Redesigning a nanobody against a Polaromonas DUF4440 protein

The nanobody covers a patch of the target, a DUF4440 domain-containing protein from Polaromonas, where a helical surface lies beside a strand. All structures and binding outcomes here are computer predictions, not measurements.

Target sequence: MPSPDLEDLHDVAAATQGWIQAFNAGEVASVCALYHPEAVLWGITAPSLITTPQGLRAYFEGHCAAVPPPSIRLGAQRVRVYAGAAINTGSYTLHTRTEGQQRALPARFSFTYCKIGSDWLIVDHHSSFVPA

Starting binder: EVQLVESGGGLVQPGGSLRLSCAASGRTDSILFMGWYRQAPGKGRELVAGIITNSDQRGYADSVKGRFTISRDNAKNTLYLQMNSLRPEDTAVYYCAFGDPDGSSRYRGFYLYWGQGTLVTVSS

Co-folded model of the target and the binder:
């Protein structure tokens, strides 16, 4: 496989950052807009696979209803690009408040993107906590 | 709040080399992308080399791959571009850019801070 195109490397990393910004802002519609209509999500708190846009929206509405809302700080990432698809695999820290205590929970993610026109949309998303 | 100053441009013969530097000041701890762009006369600005700062990944445009090397020195807060085997078509103003996710209001990636540019001329 050829090395990833520089523009694709940049654009996929930027798409991941756009997701983080939208999530951290609590902007549910903005987060959902980053997903392809056929996307699937195994969210960090979801016991089952989310397979519909309505399920995606409900999942993120649940997270963004918390007071204060949770936030994410990106850790390492590694982007790979394959003929119109891309995978970004990495780590992050989930910052939450539980019973008045701030918590920083280490976690891992994988985003799979598909290029639609000039946009990279998430088609598959998996996130999990780092095992204890 | 990030300020970038490029240096190292100049006139060089075809086949020669130059090393560009981009000194950064201000708050750079949130920067996730560092890149070199160039703009030739009458053309748009193009990305030629980039680093994803929280990865070991570096990338190059096809037109410079094998000839240009991007690197950084975090202690000096400086981004470099080593340009070897220069060709007349490499003649351009070279700009460094730092991508800050925290500065973006559009949820679409990075806000880019830009330097003022440094001219590279490759001519006999």
């Amino acid at each position: 496989m050829p090395s990833p195109d520089l523009e694709d490397l940049h654009d996929v990393a930027a798409a991941t950052q756009g997701w983080i910004q939208a999530f951290n802002a609590g902007e549910v519609a903005s987060v959902c807009a980053l997903y392809h209509p056929e996307a699937v999500l195994w969210g960090i708190t979801a016991p089952s696979l989310i397979t519909t846009p309505q399920g995606l929206r409900a999942y993120f509405e649940g997270h963004c209803a918390a007071v204060p809302p949770p936030s994410i700080r990106l850790g390492a990432q590694r982007v790979r690009v394959y003929a119109g698809a891309a995978i970004n695999t990495g780590s992050y820290t989930l910052h939450t408040r539980t019973e008045g205590q701030q918590r920083a929970l280490p976690a891992r993610f994988s985003f799979t993107y598909c290029k639609i026109g000039s946009d990279w949309l998430i088609v598959d998303h998996h996130s999990s906590f780092v095992p204890a | 709040e990030v300020q970038l100053v490029e240096s190292g441009g100049g006139l060089v013969q075809p086949g020669g080399s130059l090393r560009l530097s981009c000194a950064a000041s201000g708050r750079t701890d949130s920067i996730l992308f560092m890149g070199w762009y160039r703009q030739a006369p009458g053309k748009g600005r193009e990305l030629v080399a980039g680093i994803i700062t929280n990865s070991d990944q570096r990338g190059y445009a096809d037109s410079v791959k094998g000839r240009f090397t991007i690197s950084r020195d975090n202690a000096k807060n400086t981004l470099y571009l080593q340009m070897n085997s220069l060709r007349p078509e490499d003649t351009a103003v070279y700009y460094c850019a730092f991508g800050d996710p925290d500065g973006s209001s559009r949820y679409r990636g990075f806000y880019l801070y830009w330097g003022q540019g440094t001219l590279v001329t490759v001519s006999s």

Numbering runs sequentially along each chain, without an antibody scheme. Edits always name binder residues, and each mutant is built on and compared with the running best, initially the starting binder.

Problem 1. Does Leu32Phe/Pro101Leu/Asp102Gly help or hurt?

Solution. It is predicted to help, and becomes the running best. In CDR1, Leu32 only grazed the target, whereas Phe32 lies against the target helix at His10, Ala13, Ala14 and Gln17. Small alanines plausibly leave room for a flat ring. In CDR3, Leu101 packs against target Gln17 and Gln21, while Gly102 takes over a backbone hydrogen bond to Gln21 from Pro101. The pose also shifts, so no single edit can be credited.

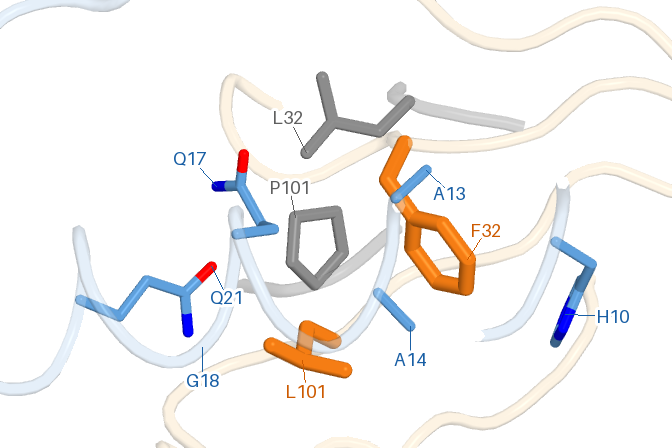
Leu32Phe and Pro101Leu near target His10, Ala13, Ala14, Gln17 and Gln21, with the old binder laid onto the new pose, old side chains gray, new ones orange and target residues blue. Dashes in these pictures mark polar contacts in a single prediction; a bond that most other predictions lack is treated as absent in the text.

Problem 2. How does Gln57Ser affect the bound state?

Solution. The modelled bound state is destabilised. Serine keeps this CDR2 position's hydrogen bond to the backbone of target Val79 but loses glutamine's packing against Arg78 and Val79, which may be the cost in this background.

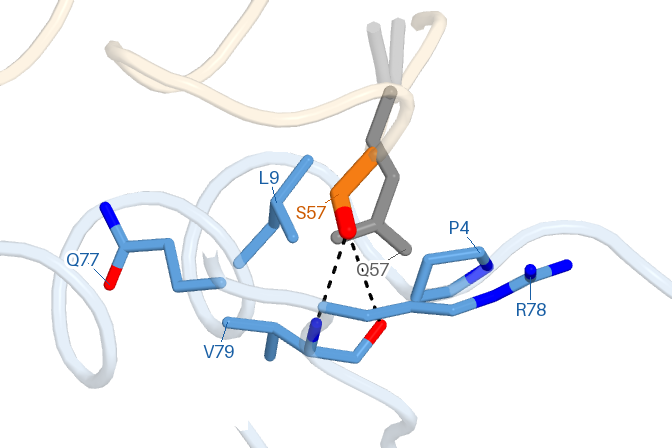
Gln57Ser beside target Arg78 and Val79.

Problem 3. How would Phe32Val/Ser105Thr/Arg108Lys change engagement with the target?

Solution. Predicted engagement weakens sharply. Val32 reaches target Gln17 and Leu74 but leaves His10, Ala13 and Ala14. In CDR3, Thr105 loses serine's contact with target Ala22, and Lys108, though still positive, loses arginine's salt bridge to target Asp119. Any of these could contribute.

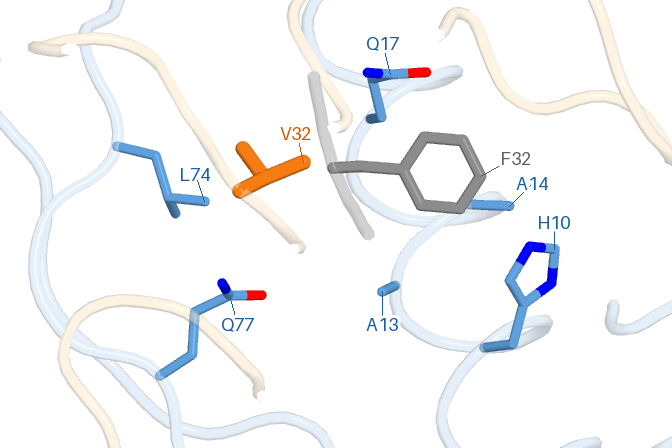
Phe32Val near target His10, Ala13, Ala14, Gln17 and Leu74.

Problem 4. Is Phe33His/Ser55Tyr/Arg58Ser/Arg108Thr tolerated without loss of affinity?

Solution. No, predicted affinity falls steeply, and no reliable pose emerges. Previously, Phe33 packed against target His10, Ser55 hydrogen-bonded to the backbone of target Gln77, and Arg108 paired with target Asp119, while Arg58 made little contact. Tyrosine might crowd the strand, but without a pose the cause stays open.

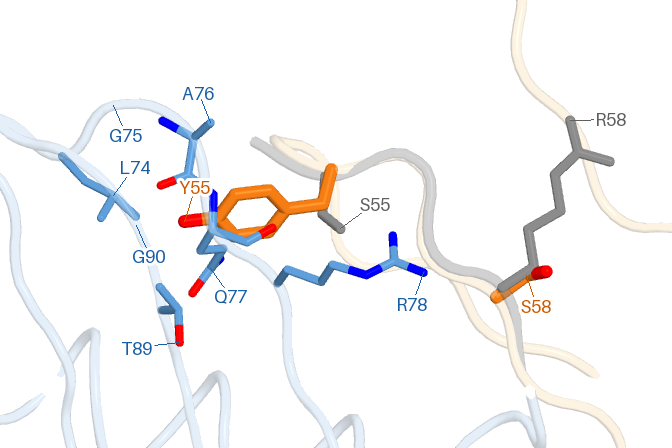
Ser55Tyr and Arg58Ser laid onto the earlier pose, near target Leu74 to Arg78.

Problem 5. Would Ser105Met bind more weakly or more strongly than the running best?

Solution. Probably neither, as the predictions are roughly equal. Both side chains rest against target Ala22, and the longer methionine finds no new partner. Ser105 stays.

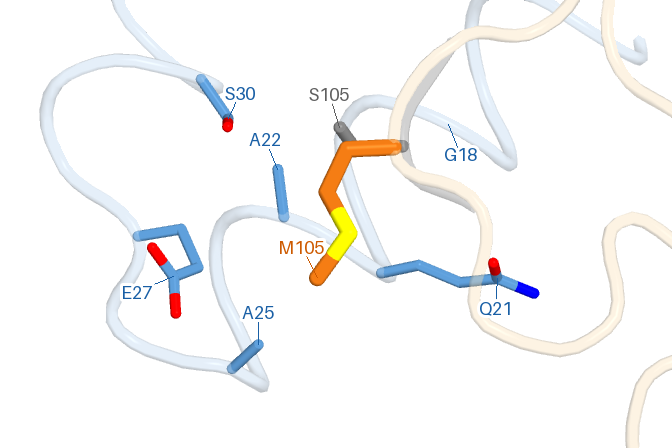
Ser105Met near target Gln21, Ala22 and Ala25.

Problem 6. Does Ser30Asn help or hurt?

Solution. Neither, by prediction, so Ser30 stays. This CDR1 serine brushes target Gln17 and Gln21, and asparagine brushes only Gln17, suggesting a peripheral position.

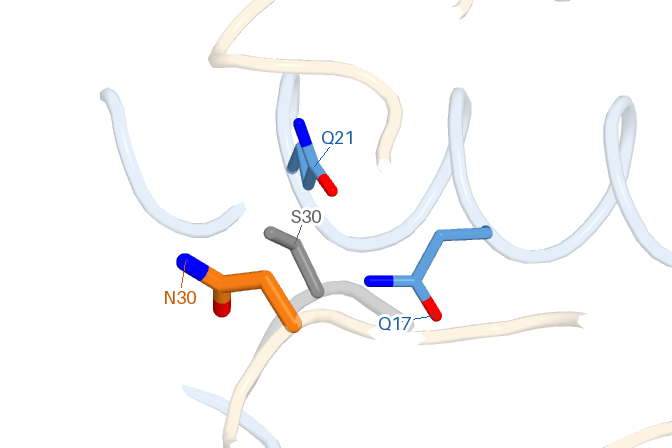
Ser30Asn near target Gln17 and Gln21.

Problem 7. What does Ser55Leu/Tyr107Arg/Phe110Gln do to the bound state?

Solution. The computed bound state is greatly destabilised, and the pose shifts. Leu55 still touches target Gln77 but has no hydroxyl to bond to its backbone. CDR3 loses two rings, Tyr107 from target Asp119 and Phe110 from target His10, and their polar replacements make little or no steady contact.

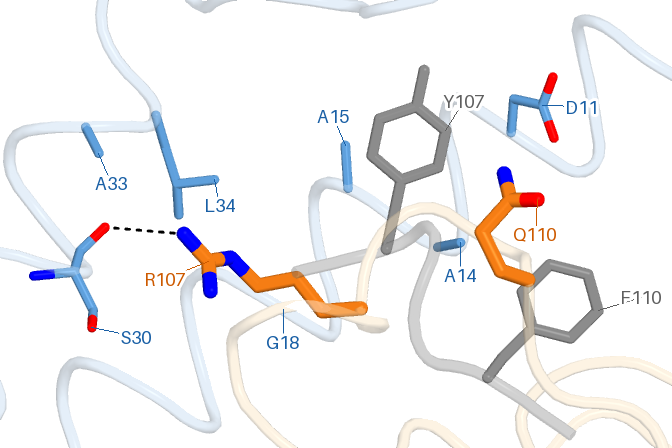
Tyr107Arg and Phe110Gln with target Asp11, Ala14, Ala15 and Gly18.

Problem 8. How would Ile52Pro change engagement?

Solution. It strengthens predicted engagement and is carried forward. Proline keeps isoleucine's packing against target Leu9 and Ala13, gives up target Gln77, and binder Phe33 now reaches Leu9 too. The compact, rigid ring may settle CDR2 against this hydrophobic patch.

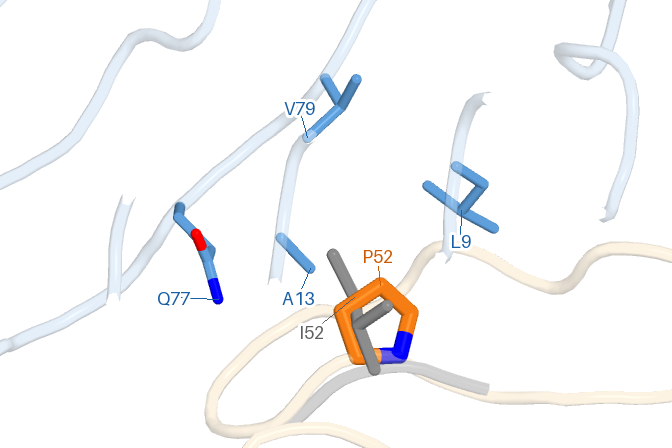
Ile52Pro among target Leu9, Ala13, Gln77 and Val79.

Problem 9. Is Phe32Ile/Thr53Val/Tyr107Phe tolerated?

Solution. No, much predicted affinity is lost. Ile32 holds target Ala14 and Gln17 but not His10 or Ala13, while Val53 preserves a backbone bond to target Gln77. In the running best, Tyr107 packs against target Asp11, Ala14 and Ala15 and hydrogen-bonds to the backbone of Ser118 and Trp120. Phe107, lacking the hydroxyl, makes no steady contact. The changes at 32 and 107 are both plausible causes.

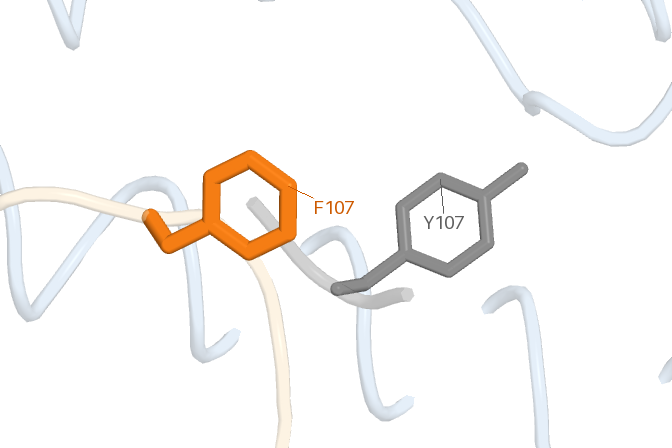
Tyr107Phe with the old binder laid onto the new pose and no target residue close enough to draw.

Problem 10. Would Pro52Leu/Thr53Gln/Asn54His bind more weakly or more strongly?

Solution. More weakly, according to the prediction. Leu52 exchanges target Leu9 for Gln77, and binder Phe33 also leaves Leu9, so that patch is less covered. Gln53 keeps the backbone bond to target Gln77. His54 retains most of asparagine's strand contacts but packs against target Leu74 instead of bonding to its backbone.

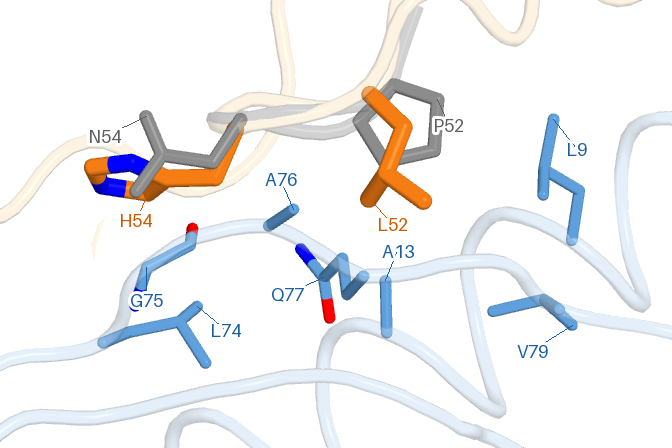
Pro52Leu and Asn54His near target Leu9, Ala13 and Leu74 to Gln77.

Problem 11. Does Pro52Val/Gln57Ser/Phe110Tyr help or hurt?

Solution. Neither, as modelled, and the running best stands. Val52 still covers target Leu9 and Ala13, Ser57 bonds to the backbone of Val79, and Tyr110 keeps a ring on His10. These preserved roles may explain the tolerance, although gains and losses could cancel.

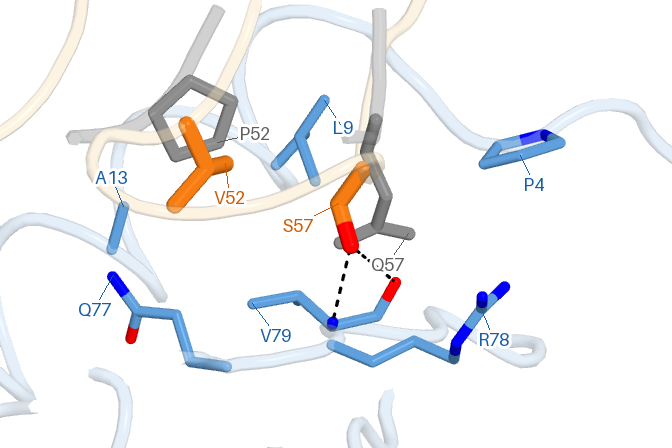
Pro52Val and Gln57Ser near target Leu9, Ala13, Arg78 and Val79.

Problem 12. How does Thr53Ala/Gln57Ser/Gly99Ile/Ser105Arg affect the bound state?

Solution. The predicted bound state is stabilised, and all four edits are kept. Ala53 and Ser57 retain hydrogen bonds to the target strand, though Ser57 loses glutamine's packing. In CDR3, Ile99 grazes target His10, which glycine did not, and Arg105 leaves target Ala22 to brush Ala25 and Glu27. Binder Phe110 gains target Ala14, but backbone bonds to Gln21 disappear. These contacts do not clearly explain the gain, and Gln57Ser alone was unfavourable earlier.

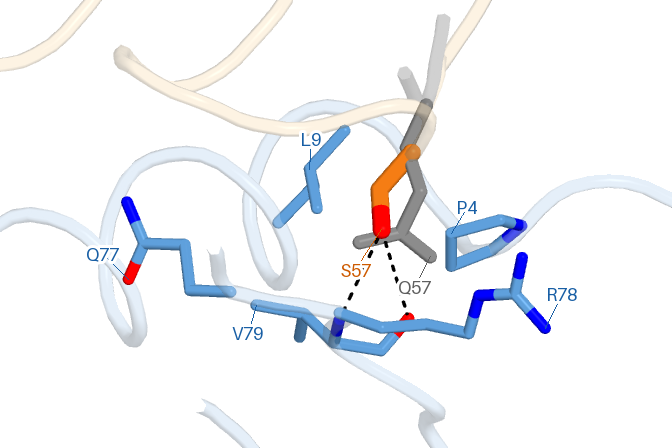
Gln57Ser near target Leu9, Arg78 and Val79.

Problem 13. How would Ser57Leu/Ile99Leu/Arg106Ala change engagement?

Solution. Modelled engagement weakens. Leu57 cannot make serine's hydrogen bond to target Val79 and hardly packs in return, a plausible cost. Leu99 sits more firmly on target His10, but binder Phe110 loses target Ala14. Position 106 has no steady contact either way.

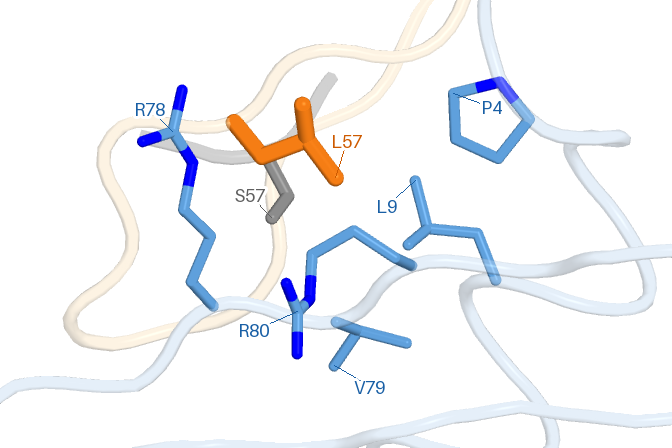
Ser57Leu near target Leu9, Arg78 and Val79.

Problem 14. Is Phe33Leu/Asn54Leu/Gly59Thr/Phe110Gly tolerated?

Solution. No, predicted affinity drops heavily and the binder cannot be placed with confidence. The edits remove two rings from target His10 and the Asn54 amide that bonded to the backbone of target Gly75. They also add bulk where Gly59 skimmed target Pro4, Leu6 and Leu9. Their effects cannot be separated.

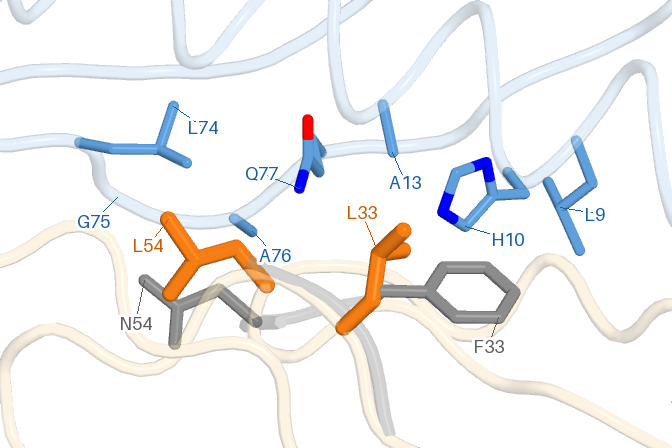
Phe33Leu and Asn54Leu laid onto the earlier pose, near target Leu9, His10, Gly75 and Gln77.

Problem 15. Would Ser57Gln/Gly102Leu/Arg105Tyr bind more weakly or more strongly?

Solution. Predicted binding is about equal, so the edits are not kept. Gln57 regains packing against target Leu9, Arg78 and Val79, Tyr105 finds target Ala14 and Ala15, and position 102 remains without a steady partner. Binder Pro52 loses target Ala13, and the added contacts bring no net gain.

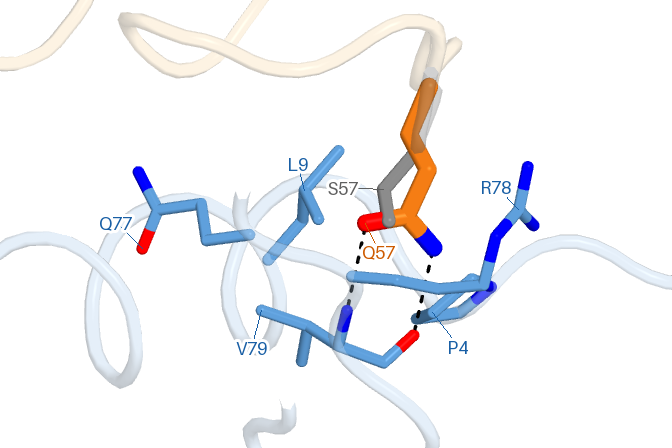
Ser57Gln near target Leu9, Arg78 and Val79.

The best design is the mutant from Problem 12, which combines Leu32Phe/Ile52Pro/Thr53Ala/Gln57Ser/Gly99Ile/Pro101Leu/Asp102Gly/Ser105Arg. It is predicted to bind far better than the starting binder, with a confidently modelled interface.

Final binder: EVQLVESGGGLVQPGGSLRLSCAASGRTDSIFFMGWYRQAPGKGRELVAGIPANSDSRGYADSVKGRFTISRDNAKNTLYLQMNSLRPEDTAVYYCAFIDLGGSRRYRGFYLYWGQGTLVTVSS

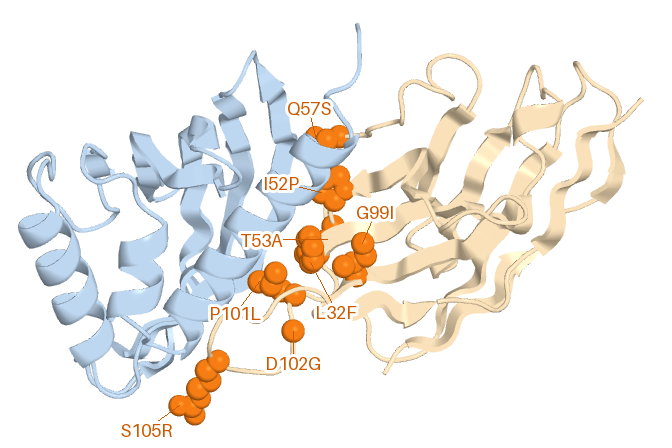
The whole final complex, with the target pale blue, the binder pale orange and side chains that differ from the start as orange spheres.

On the target helix, the predictions favour aromatic rings at binder positions 32, 33 and 110, gathered around target His10 and reaching Leu9, Ala13, Ala14 and Gln17. Binder Leu101 extends this cover to target Gln21. At binder position 52 they favour a compact hydrophobic residue on target Leu9 and Ala13, with proline the only edit shown to help by itself.

Along the target strand, they favour hydrogen bonds to the backbone from binder Asn54, Ser55 and either serine or glutamine at 57. Binder position 53 bonds through its own backbone, and Asp56 forms a salt bridge with target Arg78. Binder positions 30 and 105 appear more permissive.

The predictions argue against removing the helix-facing rings, putting leucine in place of the strand's polar partners, or replacing binder Tyr107 or Arg108. Those changes were tried only in combinations, so each warning remains an inference.